# Fitting a nanobody to a Knr4/Smi1-like domain

How can a binder cover oily and aromatic side chains without stranding the charges between them? That is the problem posed by this site on a Knr4/Smi1-like domain-containing protein from Chroococcidiopsis. All structures and binding effects here come from computation, not from laboratory measurement.

Target: MEDIWKGIEAWLAVNAPELLDSLKPGATEAEIQETESFLGVSLPEDVKAFYRIHDGQWAWYDKPELERYNSLYNLHRFLPLSRLREEWKIWLDVFENLEPEYQWVTLNSGETIPTWSEKFIPLTSDGCGDAYFLDLSAVLLGGNVGQIIENRKCNGLYPVASSFRVWLEMFIADLEAGRYWYDGEIMVVAR

Starting nanobody: QVQLQESGGGLVQAGGSLRLSCAASGTDILFNAMGWYRQAPGKQREWVAGIEFAGNTGYADFVKGRFTISRDNAKNTVFLQMNSLKPEDTAVYYCNRAPGRRRQRNDPWGKGTQVTVSS

The predicted pose of the binder on its target:
């Protein structure tokens, strides 16, 4: 995981120093264990190793005078563990109060699954109810426990990567290939 | 199509209070970041306050401690409670799907609601 962060930081230092500045110091083992206890899960080692180096990003509401969204990945910011726990609670409450038509999604296989689970751990936020989840369930057919899924609100759940490490390796590869650029506000997909 | 309707403005004496409303249609405000903005005559539009999905809020320094942004998901409405109003707060107030000055979406601005604070 140190290699992943070094690659991201090197790219950000050249291309998006504001986003580099948004990276928080690493979380302590106590904070990681507190988060596992709060969520009632064991986090994969690659996820924990990621948070030991940087505890996500600070967001616009932490420093409103700077008015920076810090959108690092596809309009999302990486949540600090403290915000991850709070967002998880919000998701639990939102799901329990959704109309039934939004509580379920039918996959291409024909299988119907819930749109959220306590085992979907929010890693990112766009501030608008979209998130990338760490999926610690066996909810998706043929999926892996620990896979990364994208939640698009009313449009469903989409597997993105078989693991957190694979997901970040894909992101680094895209950065190094020049598939992203920073316009001074957000990360944009290059043409 | 998303539509936002501002209301609740009016004439008030300095030190008074107003509560602005932003009613949304075509989307659930729960699933949007929302912001209040204002524009006085001859000035650029400026950010006032923002709120996002998880309930995090932020305020411009010039209104901090006097204004409170909130939302009611059942009414699909965002509010701005404005207390201790000053003549400098006189402006047309707008809402939009952006919690801060830098917008993530390029929605058109509505007509706004006029707030006038007399001394």
């Amino acid at each position: 995981m140190e290699d992943i962060w070094k690659g991201i930081e090197a790219w950000l230092a050249v291309n998006a120093p504001e986003l580099l500045d948004s990276l928080k110091p690493g979380a302590t083992e106590a904070e990681i264990q507190e988060t596992e206890s709060f969520l009632g899960v064991s986090l994969p080692e690659d996820v924990k190793a990621f948070y030991r180096i940087h505890d996500g990003q600070w967001a616009w509401y932490d420093k409103p005078e700077l008015e920076r969204y810090n959108s690092l990945y596809n309009l999302h910011r990486f949540l600090p563990l403290s915000r991850l726990r709070e967002e998880w609670k919000i998701w639990l409450d939102v799901f329990e109060n959704l109309e039934p038509e939004y509580q379920w999604v039918t996959l291409n296989s024909g299988e119907t699954i819930p749109t959220w689970s306590e085992k979907f751990i929010p890693l990112t936020s766009d501030g608008c109810g979209d998130a990338y989840f760490l999926d610690l369930s066996a909810v998706l057919l043929g999926g892996n426990v620990g896979q990364i899924i994208e939640n698009r609100k009313c449009n469903g759940l989409y597997p993105v990567a078989s693991s957190f490490r694979v997901w970040l390796e894909m992101f680094i590869a895209d950065l190094e290939a020049g598939r992203y650029w920073y316009d001074g506000e957000i990360m944009v997909v290059a043409r | 199509q998303v539509q936002l309707q501002e209301s609740g403005g009016g004439l008030v004496q300095a030190g008074g209070s107003l509560r602005l409303s932003c009613a949304a249609s075509g989307t659930d405000i729960l699933f949007n970041a929302m912001g209040w903005y204002r524009q006085a005559p001859g000035k650029q539009r400026e950010w006032v306050a923002g709120i996002e999905f998880a309930g995090n809020t932020g305020y411009a320094d010039f209104v901090k401690g006097r204004f409170t942004i909130s939302r009611d998901n059942a009414k699909n409405t965002v509010f701005l409670q404005m207390n201790s109003l000053k003549p400098e707060d006189t402006a047309v107030y707008y809402c939009n799907r952006a919690p801060g000055r830098r917008r993530q979406r390029n929605d058109p601005w509505g007509k706004g609601t006029q707030v006038t604070v007399s001394s």

Numbering runs sequentially along each chain, not by an antibody scheme. Edits are always to the binder, and the starting design is the current lead until another surpasses it.

## Trial 1

Problem: Is predicted binding tighter or looser after A33V, F53D and Y59F?

Solution: Looser. In CDR2, binder Phe53 lies against target Ile90, Trp91 and Val94. Aspartate abandons them and pairs with target Lys153 as the pose shifts. Binder Val33 gains target Trp60 and Tyr69, while binder Phe59 makes no lasting contact. The gains probably cannot replace buried nonpolar surface.

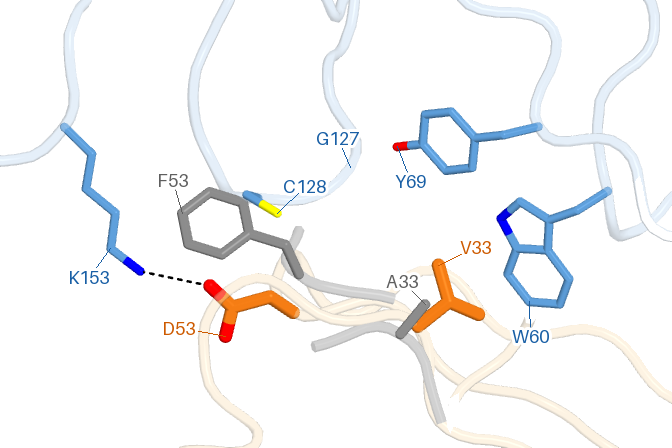
F53D and A33V near target Trp60, Tyr69 and Lys153, with the old binder overlaid on the new pose (old side chains gray, new orange, target blue). Only one of the repeated predictions is pictured each time, with dashes for its possible hydrogen bonds; the text counts only contacts that most of the models share.

## Trial 2

Problem: Is modelled binding worse or better with F53L and R102E?

Solution: Far worse. No reliable pose emerges. Leucine removes binder Phe53's ring, and glutamate may be repelled where binder Arg102 meets target Glu185.

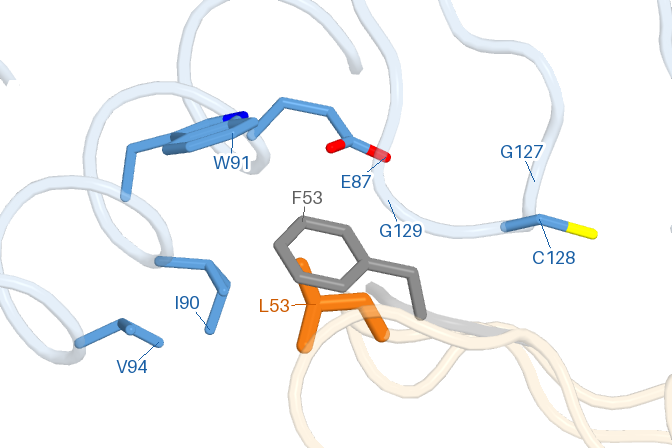
F53L beside target Ile90, Trp91 and Val94.

## Trial 3

Problem: Is the F31T, G100Q, R101F variant a predicted improvement over the current lead?

Solution: No, a step backward. In CDR1, the smaller binder Thr31 loses target Val94 and Leu98. In CDR3, binder Gln100 loses a backbone hydrogen bond to target Tyr69, and binder Phe101 trades a salt bridge with target Glu67 for contact with target Tyr69 and Leu75.

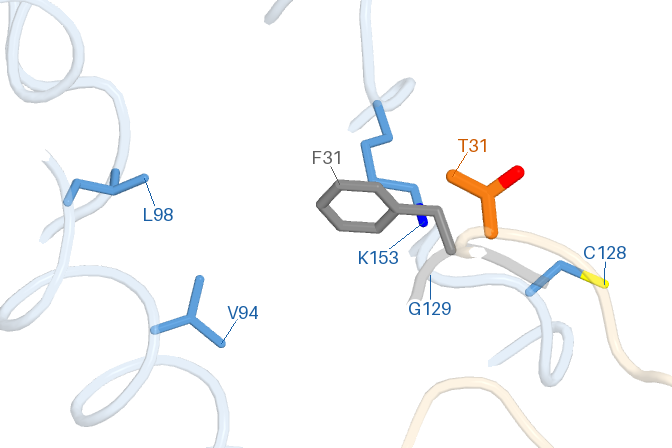
F31T beside target Val94, Leu98 and Lys153.

## Trial 4

Problem: Do E52V, F53T and N56E tighten or loosen computed binding?

Solution: They loosen it greatly, leaving the pose uncertain. Valine cannot reproduce binder Glu52's salt bridge to target Arg77 or its hydrogen bond to target Trp60. Binder Phe53's ring goes too, as does binder Asn56, which hydrogen-bonds to target Arg83.

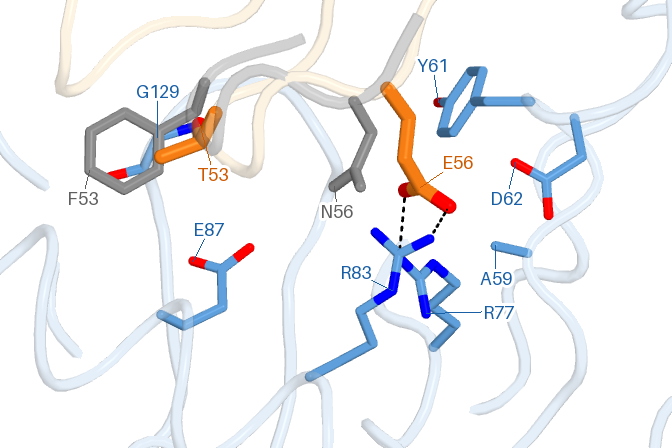
F53T and N56E near target Tyr61, Arg83 and Glu87.

## Trial 5

Problem: Is binding expected to be worse or better with A33G, A54P and R102W?

Solution: Worse. Binder Trp102 reaches target Trp60, Glu67 and Tyr69 but forfeits arginine's hydrogen bonds, possibly a poor exchange. Binder Pro54 adds target Ile90, and binder position 33 stays marginal.

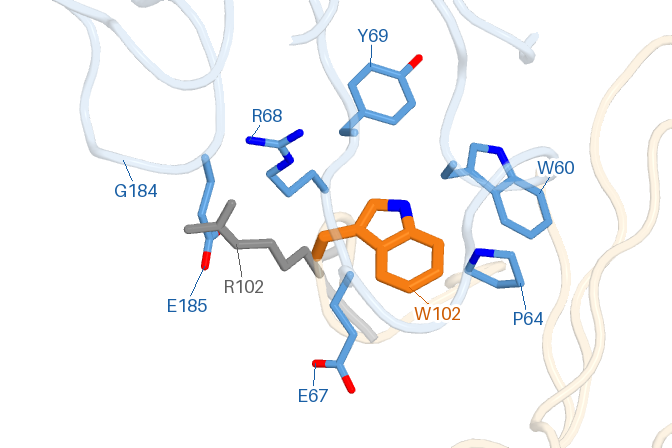
R102W near target Trp60, Glu67 and Tyr69.

## Trial 6

Problem: Do F53N, A54Y and G100P improve on the current lead's predicted binding?

Solution: No, they are a long step backward, with no trustworthy pose. Polar asparagine plausibly suits binder Phe53's oily niche poorly. Tyrosine adds bulk beside target Glu87, and proline restricts a backbone that hydrogen-bonds to target Tyr69.

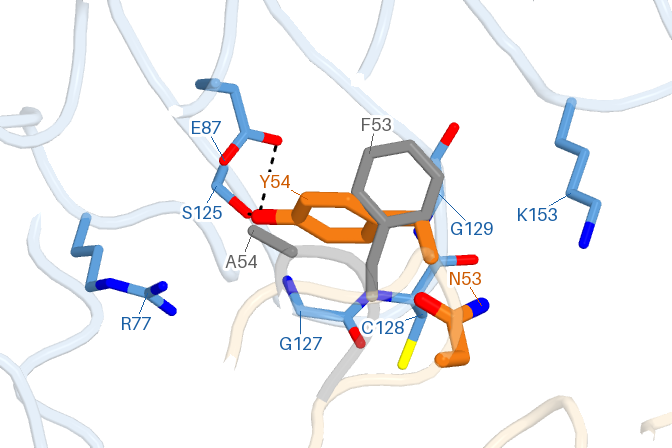
F53N and A54Y near target Glu87, Gly127 and Cys128.

## Trial 7

Problem: Is modelled binding tighter or looser after N32P, I51L and T57S?

Solution: Much looser, and the placement is unreliable. All three original residues only graze the target, so contacts do not explain this. Proline may distort CDR1.

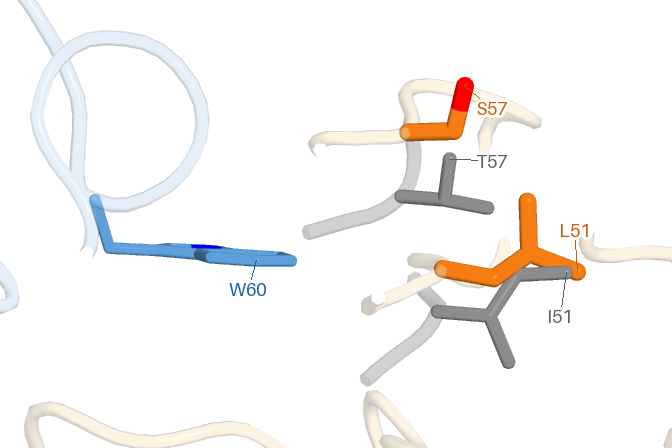
T57S and I51L near target Trp60.

## Trial 8

Problem: Is computed binding worse or better with F53L and R105K?

Solution: Worse, in a different pose. Binder Leu53 keeps the backbone hydrogen bond to target Gly127 but loses target Ile90, Trp91 and Val94, suggesting that oiliness alone is insufficient. Binder Lys105 escapes arginine's proximity to the like-charged target Lys153 but finds no steady partner.

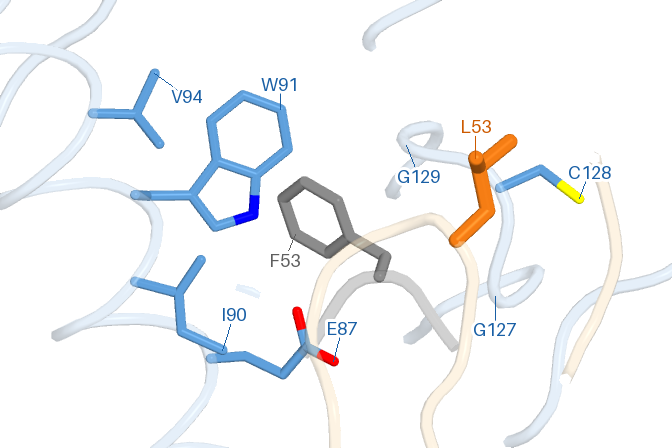
F53L near target Trp91, Val94 and Gly127.

## Trial 9

Problem: Is the N56Y, R101T variant a predicted improvement?

Solution: Yes, and it becomes the current lead. Binder Tyr56 keeps target Tyr61, rests along target Arg83 and Glu86, and hydrogen-bonds to the former's backbone and to the latter. A ring with a polar tip seems suited to this charged helix. Binder Thr101 surrenders the salt bridge to target Glu67, while binder Arg103 gains one to target Glu185.

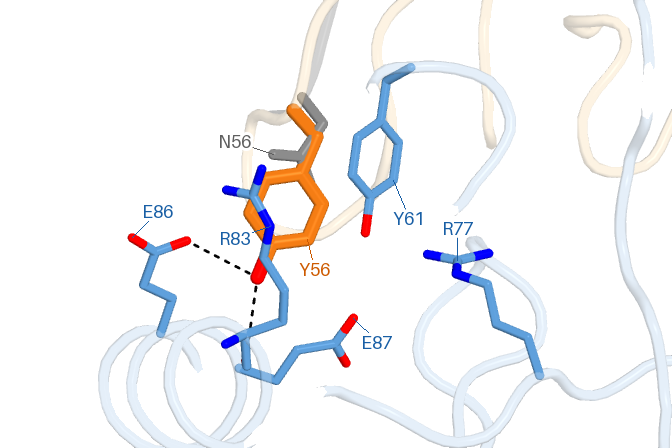
N56Y beside target Tyr61, Arg83 and Glu86.

## Trial 10

Problem: Is predicted binding tighter or looser after G58V and R103T?

Solution: Far looser. Binder Thr103 loses arginine's salt bridges to target Asp183 and Glu185. Binder Val58 adds contact with target Trp60, Tyr61 and Pro64, but may crowd a spot where glycine fits. Either edit could be responsible.

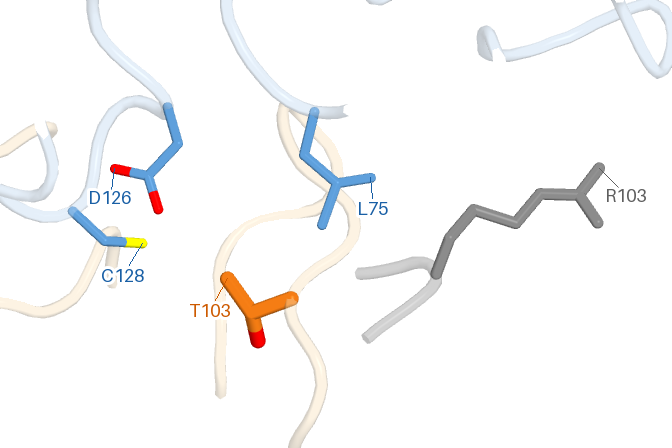
R103T near target Leu75, Asp126 and Cys128, with the old binder overlaid on the new pose.

## Trial 11

Problem: Is modelled binding worse or better with G50Y, Y56R and R103G?

Solution: Much worse, with no dependable pose. Binder Tyr50 may crowd target Trp60, binder Arg56 puts positive charge near target Arg83, and binder Gly103 cannot form salt bridges.

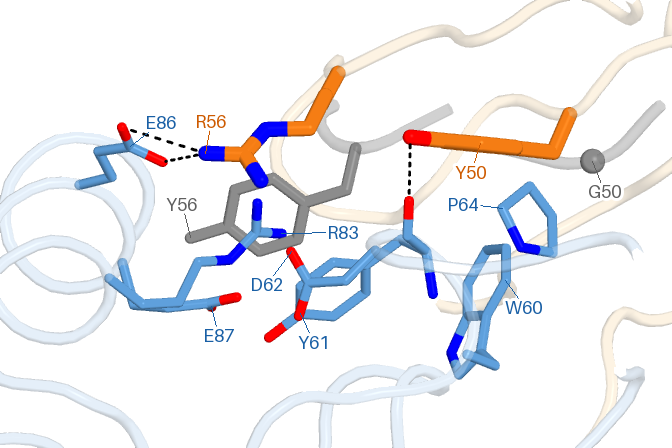
Y56R and G50Y near target Trp60, Arg83 and Glu86.

## Trial 12

Problem: Do F53Y and Y56H improve computed binding over the current lead?

Solution: No, they set it far back. Binder Tyr53 loses target Ile90 and Trp91, perhaps because its hydroxyl is unwelcome there. Binder His56 lacks the hydrogen bond to target Glu86, and binder Phe31 slips from target Trp91, Leu98 and Tyr102.

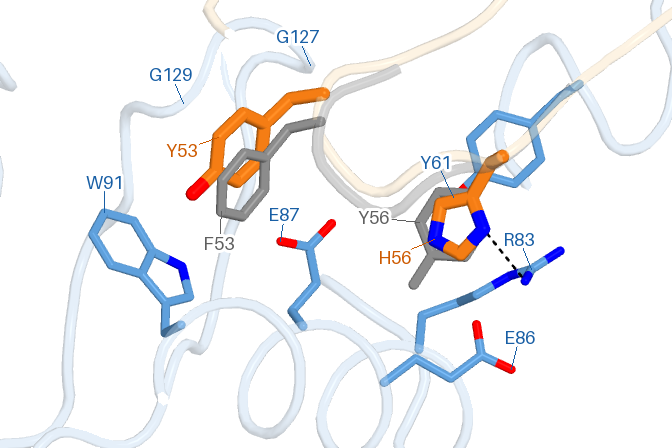
F53Y and Y56H near target Arg83, Glu86 and Trp91.

## Trial 13

Problem: Is binding expected to tighten or loosen after A33P, Y59E and R105L?

Solution: To loosen. Binder Pro33 settles against target Gly127 and Cys128, while the other two new residues contribute little. Binder Arg103 loses some contact with target Glu185, but the contacts offer no clear explanation.

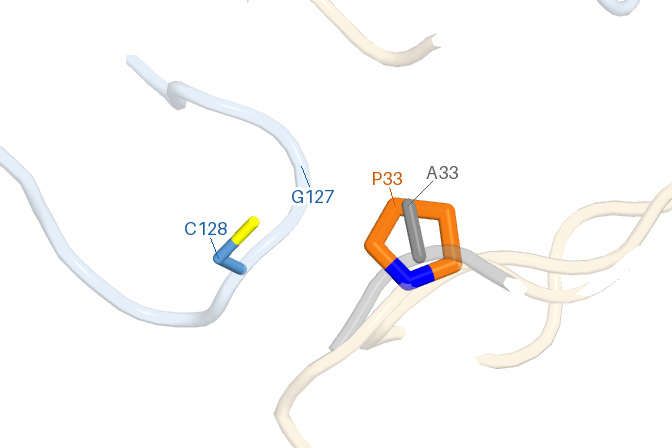
A33P beside target Gly127 and Cys128.

## Trial 14

Problem: Is predicted binding worse or better with D28T, L30R and P99F?

Solution: Better, so all three carry forward. Binder Thr28 gains a hydrogen bond to target Tyr102, and binder Phe99 meets target Trp60 where proline met Tyr69. Binder Arg30, like leucine, only brushes target Val94 and Leu98. The gains apparently outweigh binder Arg103's lost salt bridge to target Glu185.

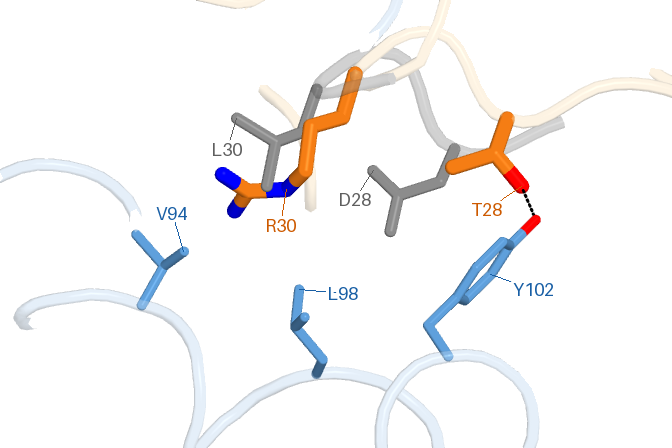
L30R and D28T near target Val94, Leu98 and Tyr102.

## Trial 15

Problem: Is the F31W, F99R, R103N variant a modelled improvement?

Solution: Yes, making it the current lead. Binder Trp31 keeps target Tyr102 and Lys153, and its larger ring adds target Leu98, Gly129 and Cys154. Binder Arg99 leaves target Trp60 to lie along Tyr69, Leu75 and Ile186, while binder Asn103 lets go of target Leu75. Broader coverage plausibly helps, though no edit is tested alone.

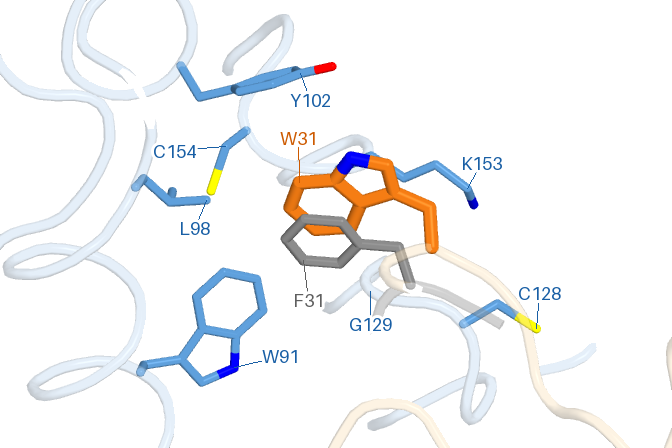
F31W among target Leu98, Tyr102, Lys153 and Cys154.

## Trial 16

Problem: Is computed binding tighter or looser after W31F, A33K and Y56F?

Solution: Looser. Binder Phe31 retains only target Lys153, and binder Phe56 stays in place but has no hydroxyl for target Glu86. Binder Lys33's new contacts with target Tyr69 and Cys128 apparently do not compensate.

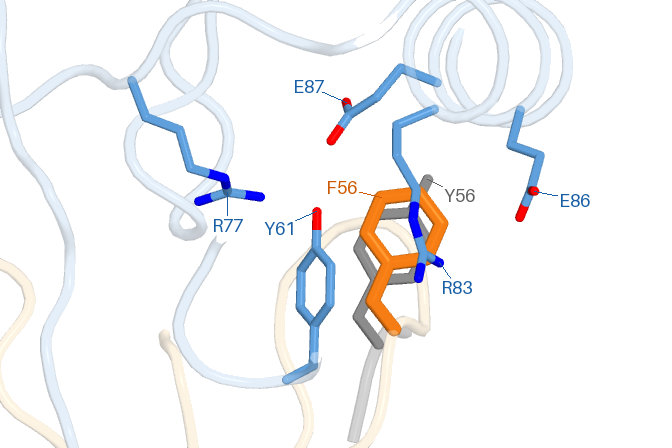
Y56F beside target Tyr61, Arg83 and Glu86.

## What does this target want?

The best design comes from trial 15 and carries D28T, L30R, F31W, N56Y, P99R, R101T and R103N. Its modelled interface is confident, and its predicted binding is far better than the start's.

Final nanobody: QVQLQESGGGLVQAGGSLRLSCAASGTTIRWNAMGWYRQAPGKQREWVAGIEFAGYTGYADFVKGRFTISRDNAKNTVFLQMNSLKPEDTAVYYCNRARGTRNQRNDPWGKGTQVTVSS

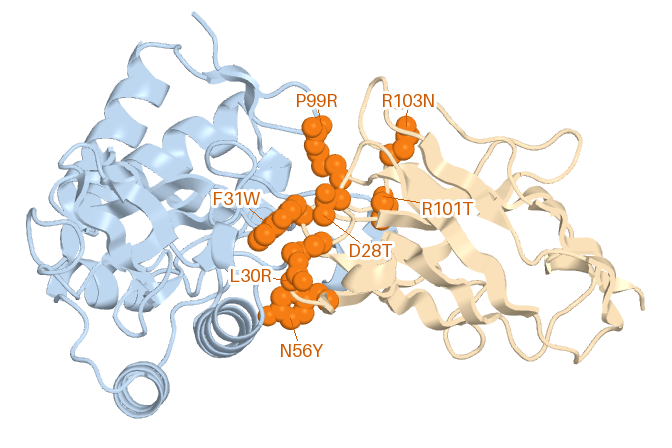
The final complex, with the target pale blue, the binder pale orange and changed side chains as orange spheres.

The predictions favor three aromatic anchors on the binder: Phe53 against target Trp91 and Val94, the broad Trp31 between target Leu98 and Cys154, and Tyr56 with a hydroxyl for target Glu86. Binder Trp47 covers target Trp60 and Pro64, and acidic binder Glu52 pairs with target Arg77. In CDR3, long side chains fit, with binder Arg99 along target Tyr69 and Ile186 and binder Arg102 bridging to target Glu185.

Although edits always come in groups, the predictions caution against replacing binder Phe53, even with leucine or tyrosine. They also disfavor shrinking binder position 31, enlarging binder Gly50 or Gly58, and putting proline at binder position 32 or 33.